The target is a Hint domain-containing protein from Mycobacteriaceae.

Target sequence: MAAESLTTPLTQHVPCAGQSFGPDTLVLMANGTKRPIAELKVGDRVWSVDPETGRTSGQPVEAVLVNHDTDLLDLTITNAADVTSVVHTTAKHPFYSTARAQTEPSEVSELAATTGGAIRPGAEWVDAKDLRPGDRLTTPFRDSVAQVAGSTSVFGTADMWDLTVANTHAFFVATVTAAVLVHNCPTQ

Starting nanobody, numbered sequentially along the chain like the target: QVQLVETGGGLVQPGGSLRLSCAASGFTFSKSIMGWARQVPGKGLEWVSYILVDDLGLYQDSVKGRFTISRDNAKSTVYLQMNSLKPEDTAVYYCATLVDNEEKGTLEESWGQGTQVTVSS

This is the structural model for those sequences.
């Protein structure tokens, strides 16, 4: 049954455990609509941006991944009008931050040392658990008006979804009031 | 044939307000992403705001809290309400629509002719 390898291979060489979203999490599509992540299929086209260049594009979904995750986390974000909304995600899912809150400058220095290079000014991939109130997240504009309000660990286990997205390896998850850039599940 | 016609530009003092309008035709307006970009003197084009099919507005950081994008599907018109205007907002403002081109993997733009906004004492 070759089709099962597209939706079930938790052991297929890809380190994506704990990098997922709840099934009703909306994804910003290339045509400007929002669709629940659990409804997406390979070949569906998502809105994406290359965070290095700022180039906006439509990119095909190459894989849809479902995991049974235990490191659940609700990330609360605010939009430009201070309206809050929640992304149901996991502790290790990377979000692209354009500016970190200035409350812990020593952590930035240690991160640069541990990654073997200089941290790019104001921009980096940050696991959901490490986002702090005031951190700015990338929206479809590179200099985001979305900010982290906080996060809460959630008890339990759930079926959680992620995508592999061609070329840019990034896509936007959305709420009714915001859209923020997240990293895909790498197949390498 | 896509047509986008901007109106509502003009001269305004710092702190003032303007509302730009863009009348659209030649495509299914209610199912389209609409946006505003601007050509600031001495700089290239930069995106200012998009409005998604569900009317969610997205904004560049420099206009946060001051500009609001909206649309009226019955009139096939998108608006940009611009409050608390600053001299830095002086630009030609262009209306646009974005269309996914699957073959190229790009979001392609169709543009209006632009309307001048000047913020000056």
């Amino acid at each position: 049954m070759a089709a099962e390898s597209l939706t079930t291979p938790l052991t297929q060489h890809v380190p994506c455990a704990g990098q997922s979203f709840g099934p009703d999490t909306l994804v910003l599509m290339a045509n400007g609509t929002k669709r629940p992540i659990a409804e997406l299929k390979v070949g569906d086209r998502v809105w994406s941006v290359d965070p290095e260049t700022g180039r906006t594009s439509g990119q095909p979904v190459e894989a849809v991944l479902v995991n049974h995750d235990t490191d659940l986390l609700d990330l609360t974000i605010t939009n430009a009008a201070d309206v809050t909304s929640v992304v149901h995600t996991t502790a290790k899912h990377p979000f692209y931050s354009t500016a970190r809150a200035q409350t812990e400058p020593s952590e930035v220095s240690e991160l640069a040392a541990t990654t073997g290079g200089a941290i790019r000014p104001g921009a980096e991939w940050v696991d959901a658990k490490d986002l702090r109130p005031g951190d700015r997240l990338t929206t479809p504009f590179r200099d985001s008006v979305a900010q982290v309000a906080g996060s809460t660990s959630v008890f339990g286990t759930a079926d959680m979804w992620d995508l592999t997205v061609a070329n840019t390896h990034a896509f936007f998850v959305a709420t009714v009031t915001a859209a923020v850039l997240v990293h895909n599940c790498p197949t390498q | 044939q896509v047509q986008l016609v901007e109106t509502g530009g003009g001269l305004v003092q710092p702190g003032g307000s303007l509302r730009l309008s863009c009348a659209a035709s030649g495509f299914t307006f209610s199912k389209s992403i609409m946006g505003w970009a601007r050509q600031v003197p001495g700089k290239g084009l930069e995106w200012v705001s998009y409005i998604l099919v569900d009317d969610l507005g997205l904004y560049q950081d420099s206009v946060k809290g001051r500009f609001t994008i909206s649309r009226d599907n019955a009139k096939s018109t998108v608006y940009l309400q611009m409050n608390s205007l600053k001299p830095e907002d002086t630009a030609v403002y262009y209306c646009a629509t974005l269309v996914d081109n699957e073959e190229k993997g790009t979001l392609e733009e169709s543009w209006g002719q632009g309307t001048q906004v000047t913020v000056s004492s």

Every structure and binding outcome here is predicted by computation, not measured.

Problem: What does L56I+D100W, in the nanobody's CDR2 and CDR3, do to the starting design?

Solution: Predicted affinity decreases. One mutation moves a side-chain branch closer to the backbone, and the other trades a negative charge for a large aromatic ring. Neither design docks convincingly, so contacts cannot explain the loss. The start remains the running best.

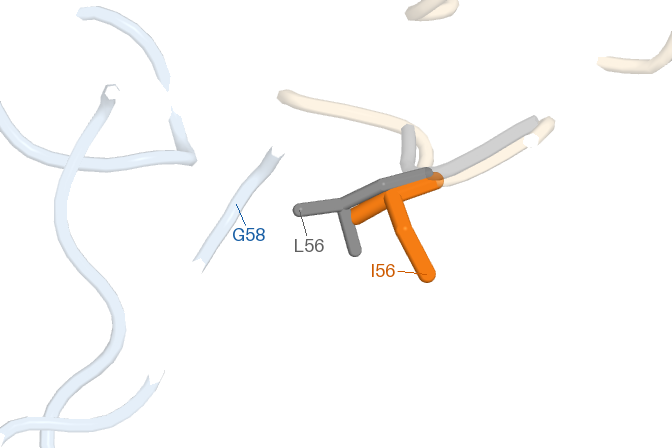
L56I near target Gly58, with the old binder laid onto the new pose, the old side chain gray, the new one orange and target residues blue. Dashes in these pictures mark polar contacts in a single prediction; some don't hold up in repeat predictions, and the text doesn't count them.

Problem: How does L107V, in CDR3, fare?

Solution: It is expected to hurt. Valine is a carbon smaller than leucine and offers less hydrophobic surface, but the binding mode is too uncertain to say whether that is the cause.

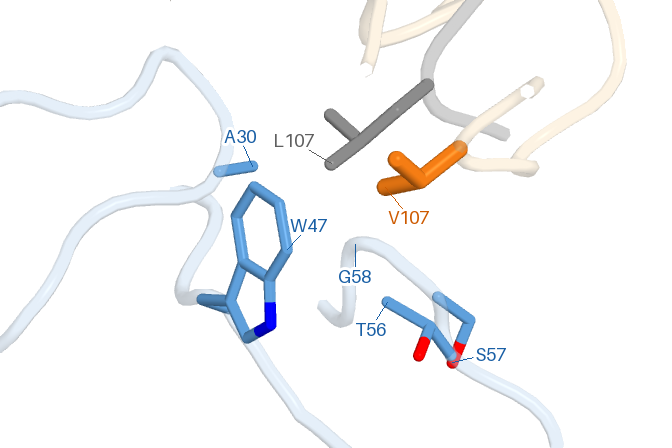
L107V with target Ala30, Trp47, Thr56, Ser57 and Gly58.

Problem: What happens with D54W+L56Q, both in CDR2?

Solution: The pair comes out behind in the prediction. The loop loses a charge, gains an aromatic ring and exchanges leucine for a polar amide. There are still no trustworthy contacts to interpret.

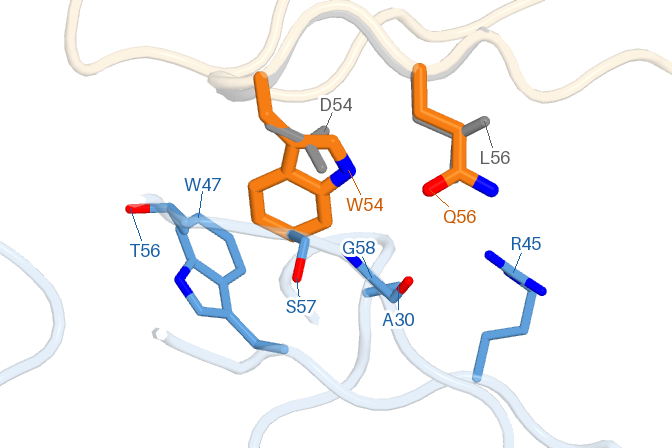
D54W+L56Q near target Arg45, Trp47 and Thr56, with the old binder laid onto the new pose.

Problem: What is the effect of D100S alone?

Solution: It is predicted to be harmful. Serine keeps this CDR3 position polar but removes its charge. The carboxylate may be useful, though the unresolved pose offers no partner to point to.

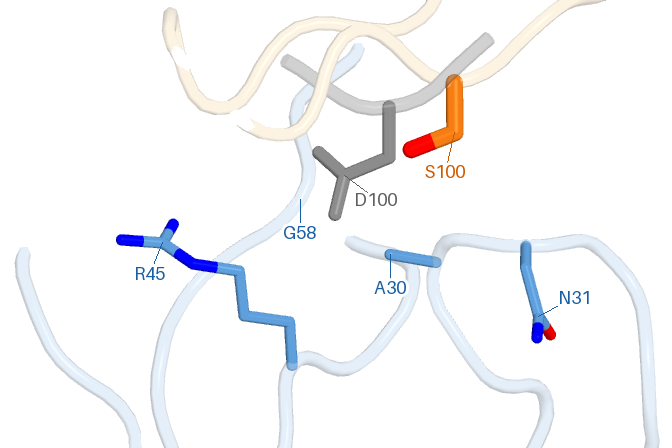
D100S with target Ala30, Asn31, Arg45 and Gly58.

Problem: Where does N101G+L107I, both in CDR3, leave the design?

Solution: With a predicted loss. Glycine allows the backbone more freedom, while isoleucine reshapes position 107 without enlarging it. The nanobody's placement stays uncertain, and the two effects cannot be separated.

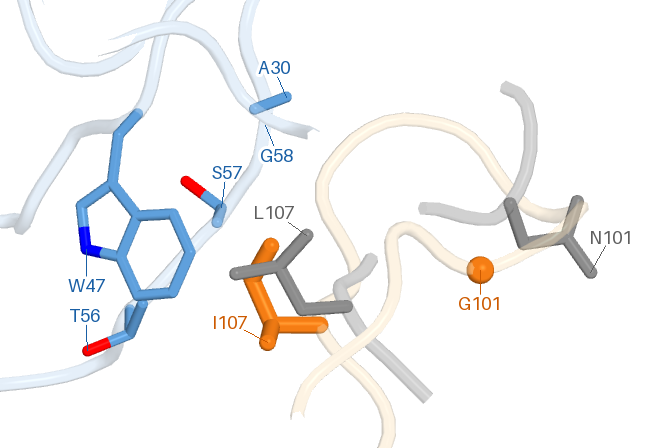
N101G+L107I with target Ala30, Trp47, Thr56, Ser57 and Gly58.

Problem: How does L107F compare with the starting design?

Solution: Predicted affinity increases. The nanobody now takes up a credible pose, with Phe107 resting against target Ala30, Trp47, Thr56 and Ser57. A broad, flat ring plausibly covers this patch better than leucine or valine can. The pose also shows binder Asp100 in a salt bridge with target Arg45, a possible reason for the loss in round 4. L107F is carried forward as the running best.

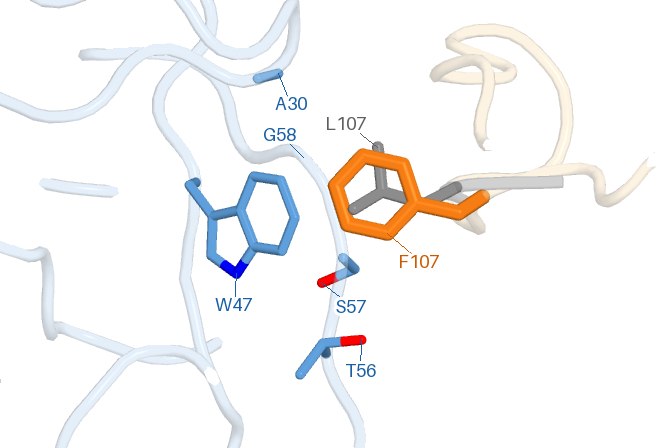
L107F with target Ala30, Trp47, Thr56, Ser57 and Gly58.

Problem: What does K31R, in CDR1, do?

Solution: The prediction is essentially unchanged. Lysine and arginine are both long and positive, and each only grazes target Asn31, so the swap probably has little to act on. The running best keeps Lys31.

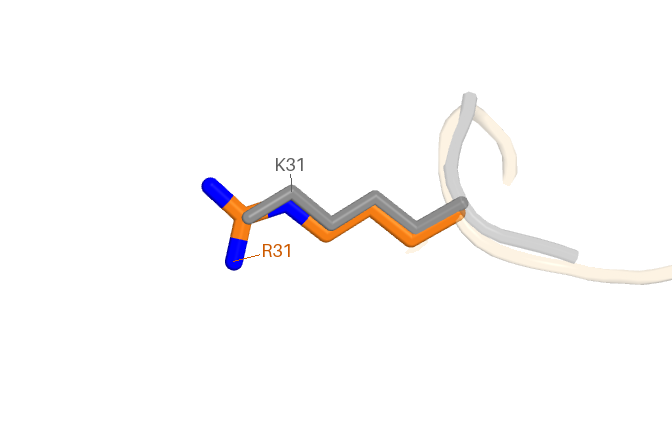
K31R, with no target residue close enough to be drawn.

Problem: What follows from D100E+F107K in CDR3?

Solution: A large predicted loss, and the pose is no longer reliable. Binder Asp100 had lain against target Ala30 and paired with Arg45. Glutamate keeps the charge but extends its reach, while lysine replaces the Phe107 ring with a flexible, positive chain. That seems a poor match for the patch around target Trp47, although either mutation could be responsible.

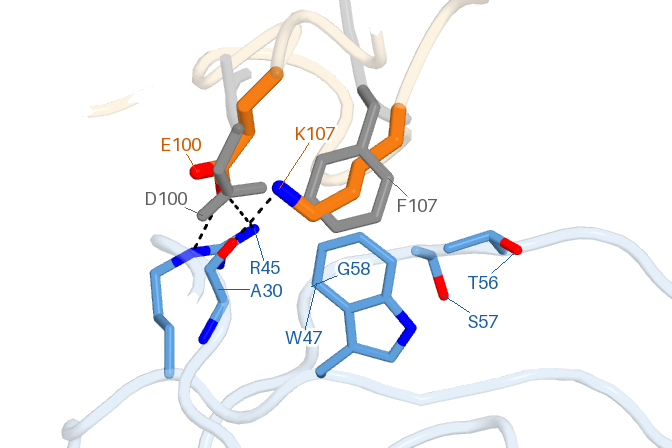
D100E+F107K with target Ala30, Arg45, Trp47, Thr56, Ser57 and Gly58.

Problem: How does the running best respond to L58F+G105Q, in CDR2 and CDR3?

Solution: The pair is expected to help. Binder Leu58 sat against target Pro140 and Phe141, and phenylalanine keeps both while reaching Thr139, Ser144 and Ala179. Binder Gln105, like the glycine before it, only brushes target Arg45 and Ser57 through Gln59, adding a light touch on Asn167. Binder Tyr59 also gains a backbone hydrogen bond to target Ser144.

The wider packing of Phe58 is a likely explanation, but neither mutation is tested alone. Both join the running best.

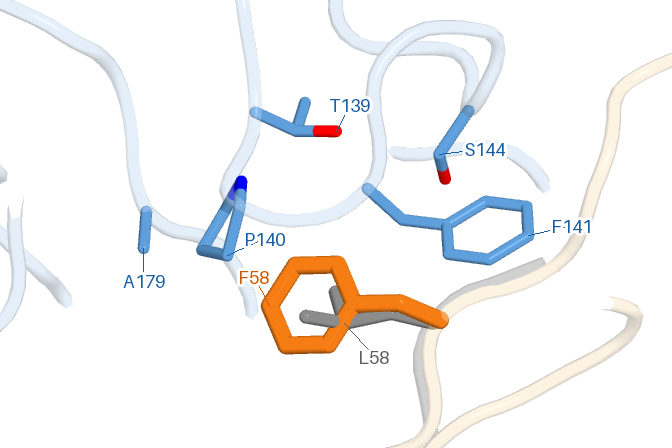
L58F with target Thr139, Pro140, Phe141, Ser144 and Ala179.

Problem: What about Y59T+Q105W, in CDR2 and CDR3?

Solution: Predicted affinity decreases sharply. The backbone hydrogen bond from binder Tyr59 to target Ser144 disappears, leaving Thr59 in faint contact with Ser144 and Phe141. Threonine has the same backbone groups, so the loss suggests that the chain sits differently. Binder Trp105 leans on target Pro60 in place of glutamine's scattered light contacts, but the new packing does not save the pair.

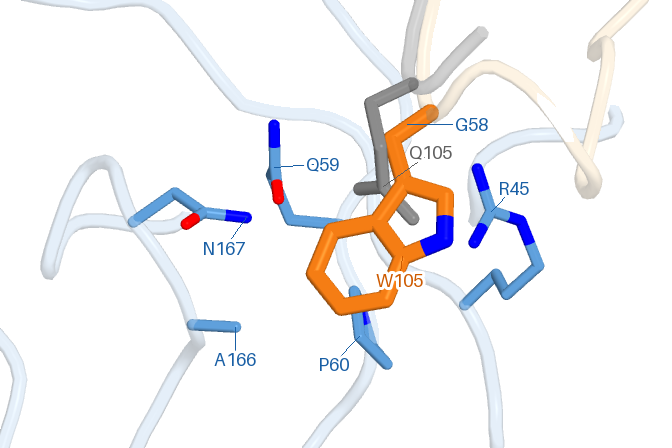
Q105W with target Arg45, Gly58, Gln59, Pro60, Ala166 and Asn167.

Problem: How does L52I+F107L, in CDR2 and CDR3, turn out?

Solution: It falls behind in the prediction. Binder Ile52 keeps leucine's contacts with target Leu28 and Trp47 and adds Gly32. Leu107 still meets target Trp47, Thr56 and Ser57 but loses Ala30. Elsewhere, binder Gln60 gains packing on target Asp143, and binder Gln105 a hydrogen bond to target Asn167.

New contacts therefore need not mean a better design. Giving up the Phe107 ring is the likelier cost, in line with round 6, though L52I may contribute.

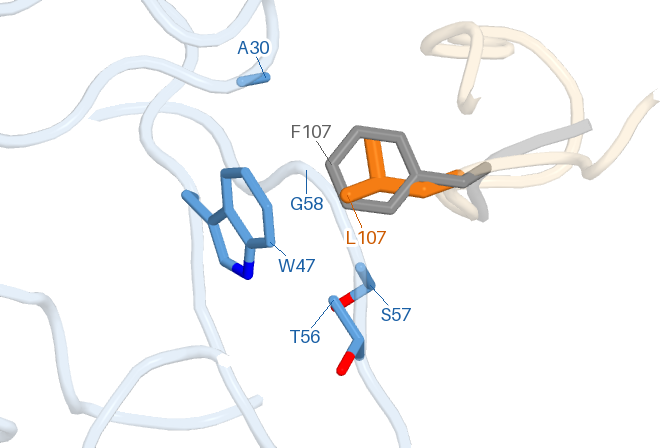
F107L with target Ala30, Trp47, Thr56, Ser57 and Gly58.

Problem: What comes of V53I+D100S, in CDR2 and CDR3?

Solution: The combination is predicted to be very harmful, and the model can no longer place the nanobody with confidence. Binder Val53 had fitted against target Gly32 and Thr33, where an extra carbon might crowd it. Serine at 100 cannot form the salt bridge to target Arg45. D100S was also unfavorable alone, which makes it a suspect without clearing V53I.

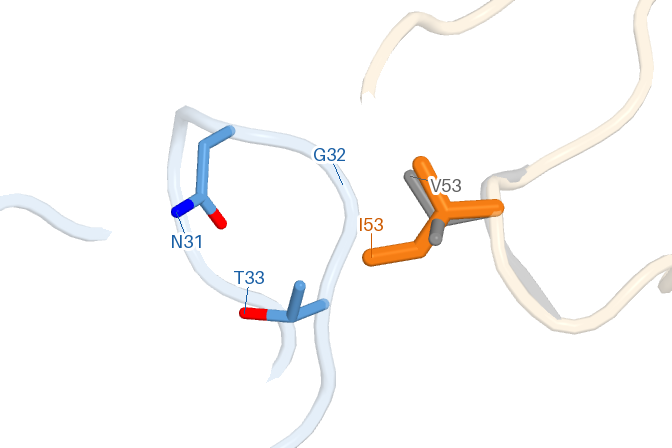
V53I near target Asn31, Gly32 and Thr33, with the variant laid onto the earlier design's pose.

Problem: What does I33L+L52G, in CDR1 and CDR2, do to the running best?

Solution: It brings a large predicted gain, and the pose shifts. Binder Leu33 meets the same target residues as isoleucine did: Asn31, Gly32 and Trp47. Gly52 gives up leucine's packing on target Leu28 and Trp47 and only skims Asn31 and Gly32. Its neighbor Val53 leaves target Gly32 and Thr33 to lie against Asn31, forming a backbone-to-backbone hydrogen bond with it.

There are apparent costs: binder Asp54 loses a salt bridge to target Lys34, and binder Glu46 approaches the like-charged target Asp143. One reading is that removing the side chain at 52 lets CDR2 settle into a better backbone fit, but Leu33 may share the credit. Both mutations are carried forward.

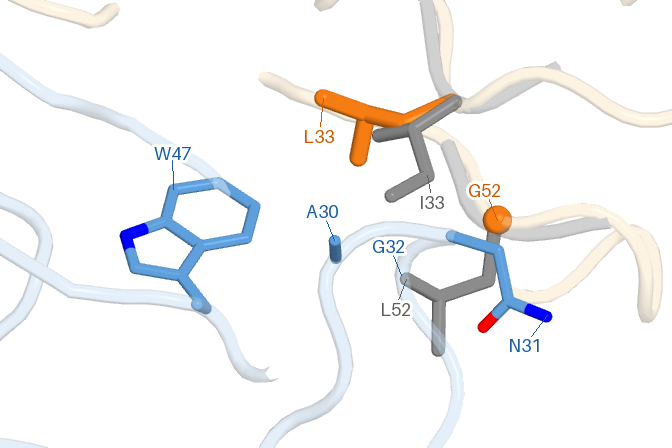
I33L+L52G near target Ala30, Asn31, Gly32 and Trp47, with the old binder laid onto the new pose.

Problem: What is the result of F58Y+L98Y, in CDR2 and CDR3?

Solution: Predicted affinity decreases steeply, and the nanobody moves. Binder Phe58 lies against target Lys34 and Phe141 in the running best; tyrosine keeps both and adds a hydrogen bond to Lys34. Binder Tyr98, however, trades leucine's contacts with target Ala30, Thr56 and Ser57 for Trp47.

Binder Glu102 gains packing on target Arg45, and Phe107 on target Trp47 and Thr56. Meanwhile binder Leu33, Tyr50 and Gln60 lose their hold on target Asn31, Trp47 and Phe141, respectively. Tyrosine may be too bulky at 98, though the pair leaves that unproven.

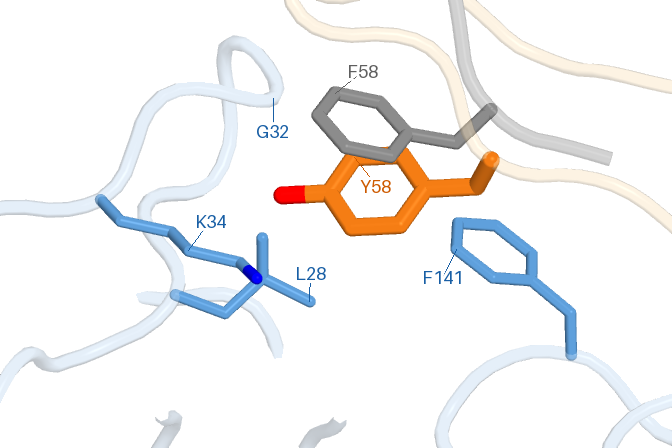
F58Y with target Leu28, Gly32, Lys34 and Phe141.

Problem: How does L33Y+L98S, in CDR1 and CDR3, fare?

Solution: It comes out far behind in the prediction, without a dependable pose. Binder Leu33 had nestled against target Asn31, Gly32 and Trp47, where tyrosine may not fit. Serine is probably too small and polar to replace Leu98 on target Ala30, Thr56 and Ser57. Either mutation could account for the loss, and neither is kept.

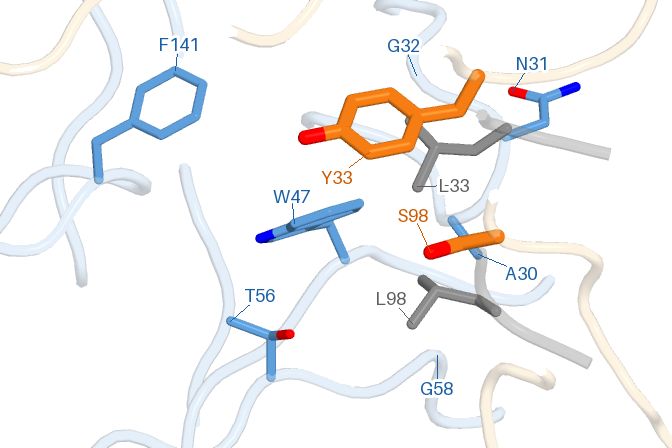
L33Y+L98S with target Ala30, Asn31, Gly32, Trp47, Thr56, Gly58 and Phe141.

The best design overall is the one from round 13, carrying I33L+L52G+L58F+G105Q+L107F. Its predicted binding is far better than the start's, and its interface is modelled with confidence.

Final sequence: QVQLVETGGGLVQPGGSLRLSCAASGFTFSKSLMGWARQVPGKGLEWVSYIGVDDLGFYQDSVKGRFTISRDNAKSTVYLQMNSLKPEDTAVYYCATLVDNEEKQTFEESWGQGTQVTVSS

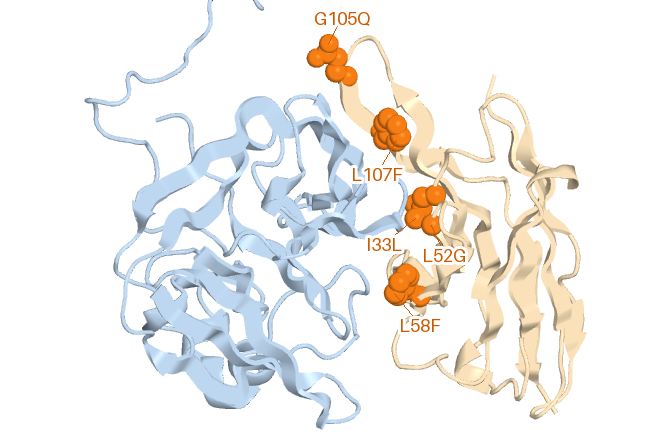
The final complex, with the target pale blue, the binder pale orange and side chains that differ from the start shown as orange spheres.

The predictions favor hydrophobic side chains of the right size around target Ala30, Trp47 and Phe141. Phenylalanine at binder 107 has the clearest support, and in the final pose it meets target Ala30, Arg45 and Gly58, with a backbone hydrogen bond to Gly58. Leucine appears to suit binder positions 33 and 98. Binder Phe58, Tyr50 and framework Trp47 gather aromatic rings against target Phe141. Glycine at binder 52, tested only alongside Leu33, accompanies a backbone pairing between binder Val53 and target Asn31.

Polar contacts complete the modelled interface. Binder Asp100 supplies a short acidic side chain for target Arg45, which Gln105 also engages through a backbone hydrogen bond. Binder Glu109 hydrogen-bonds to target Thr56, and Asp61 to target Ser144 and Val145.

The predictions argue against replacing Asp100 or putting an aliphatic or positive side chain at 107. With less certainty, since these mutations come only in pairs, they also disfavor tyrosine at 33 or 98, serine at 98, and threonine at 59 with tryptophan at 105.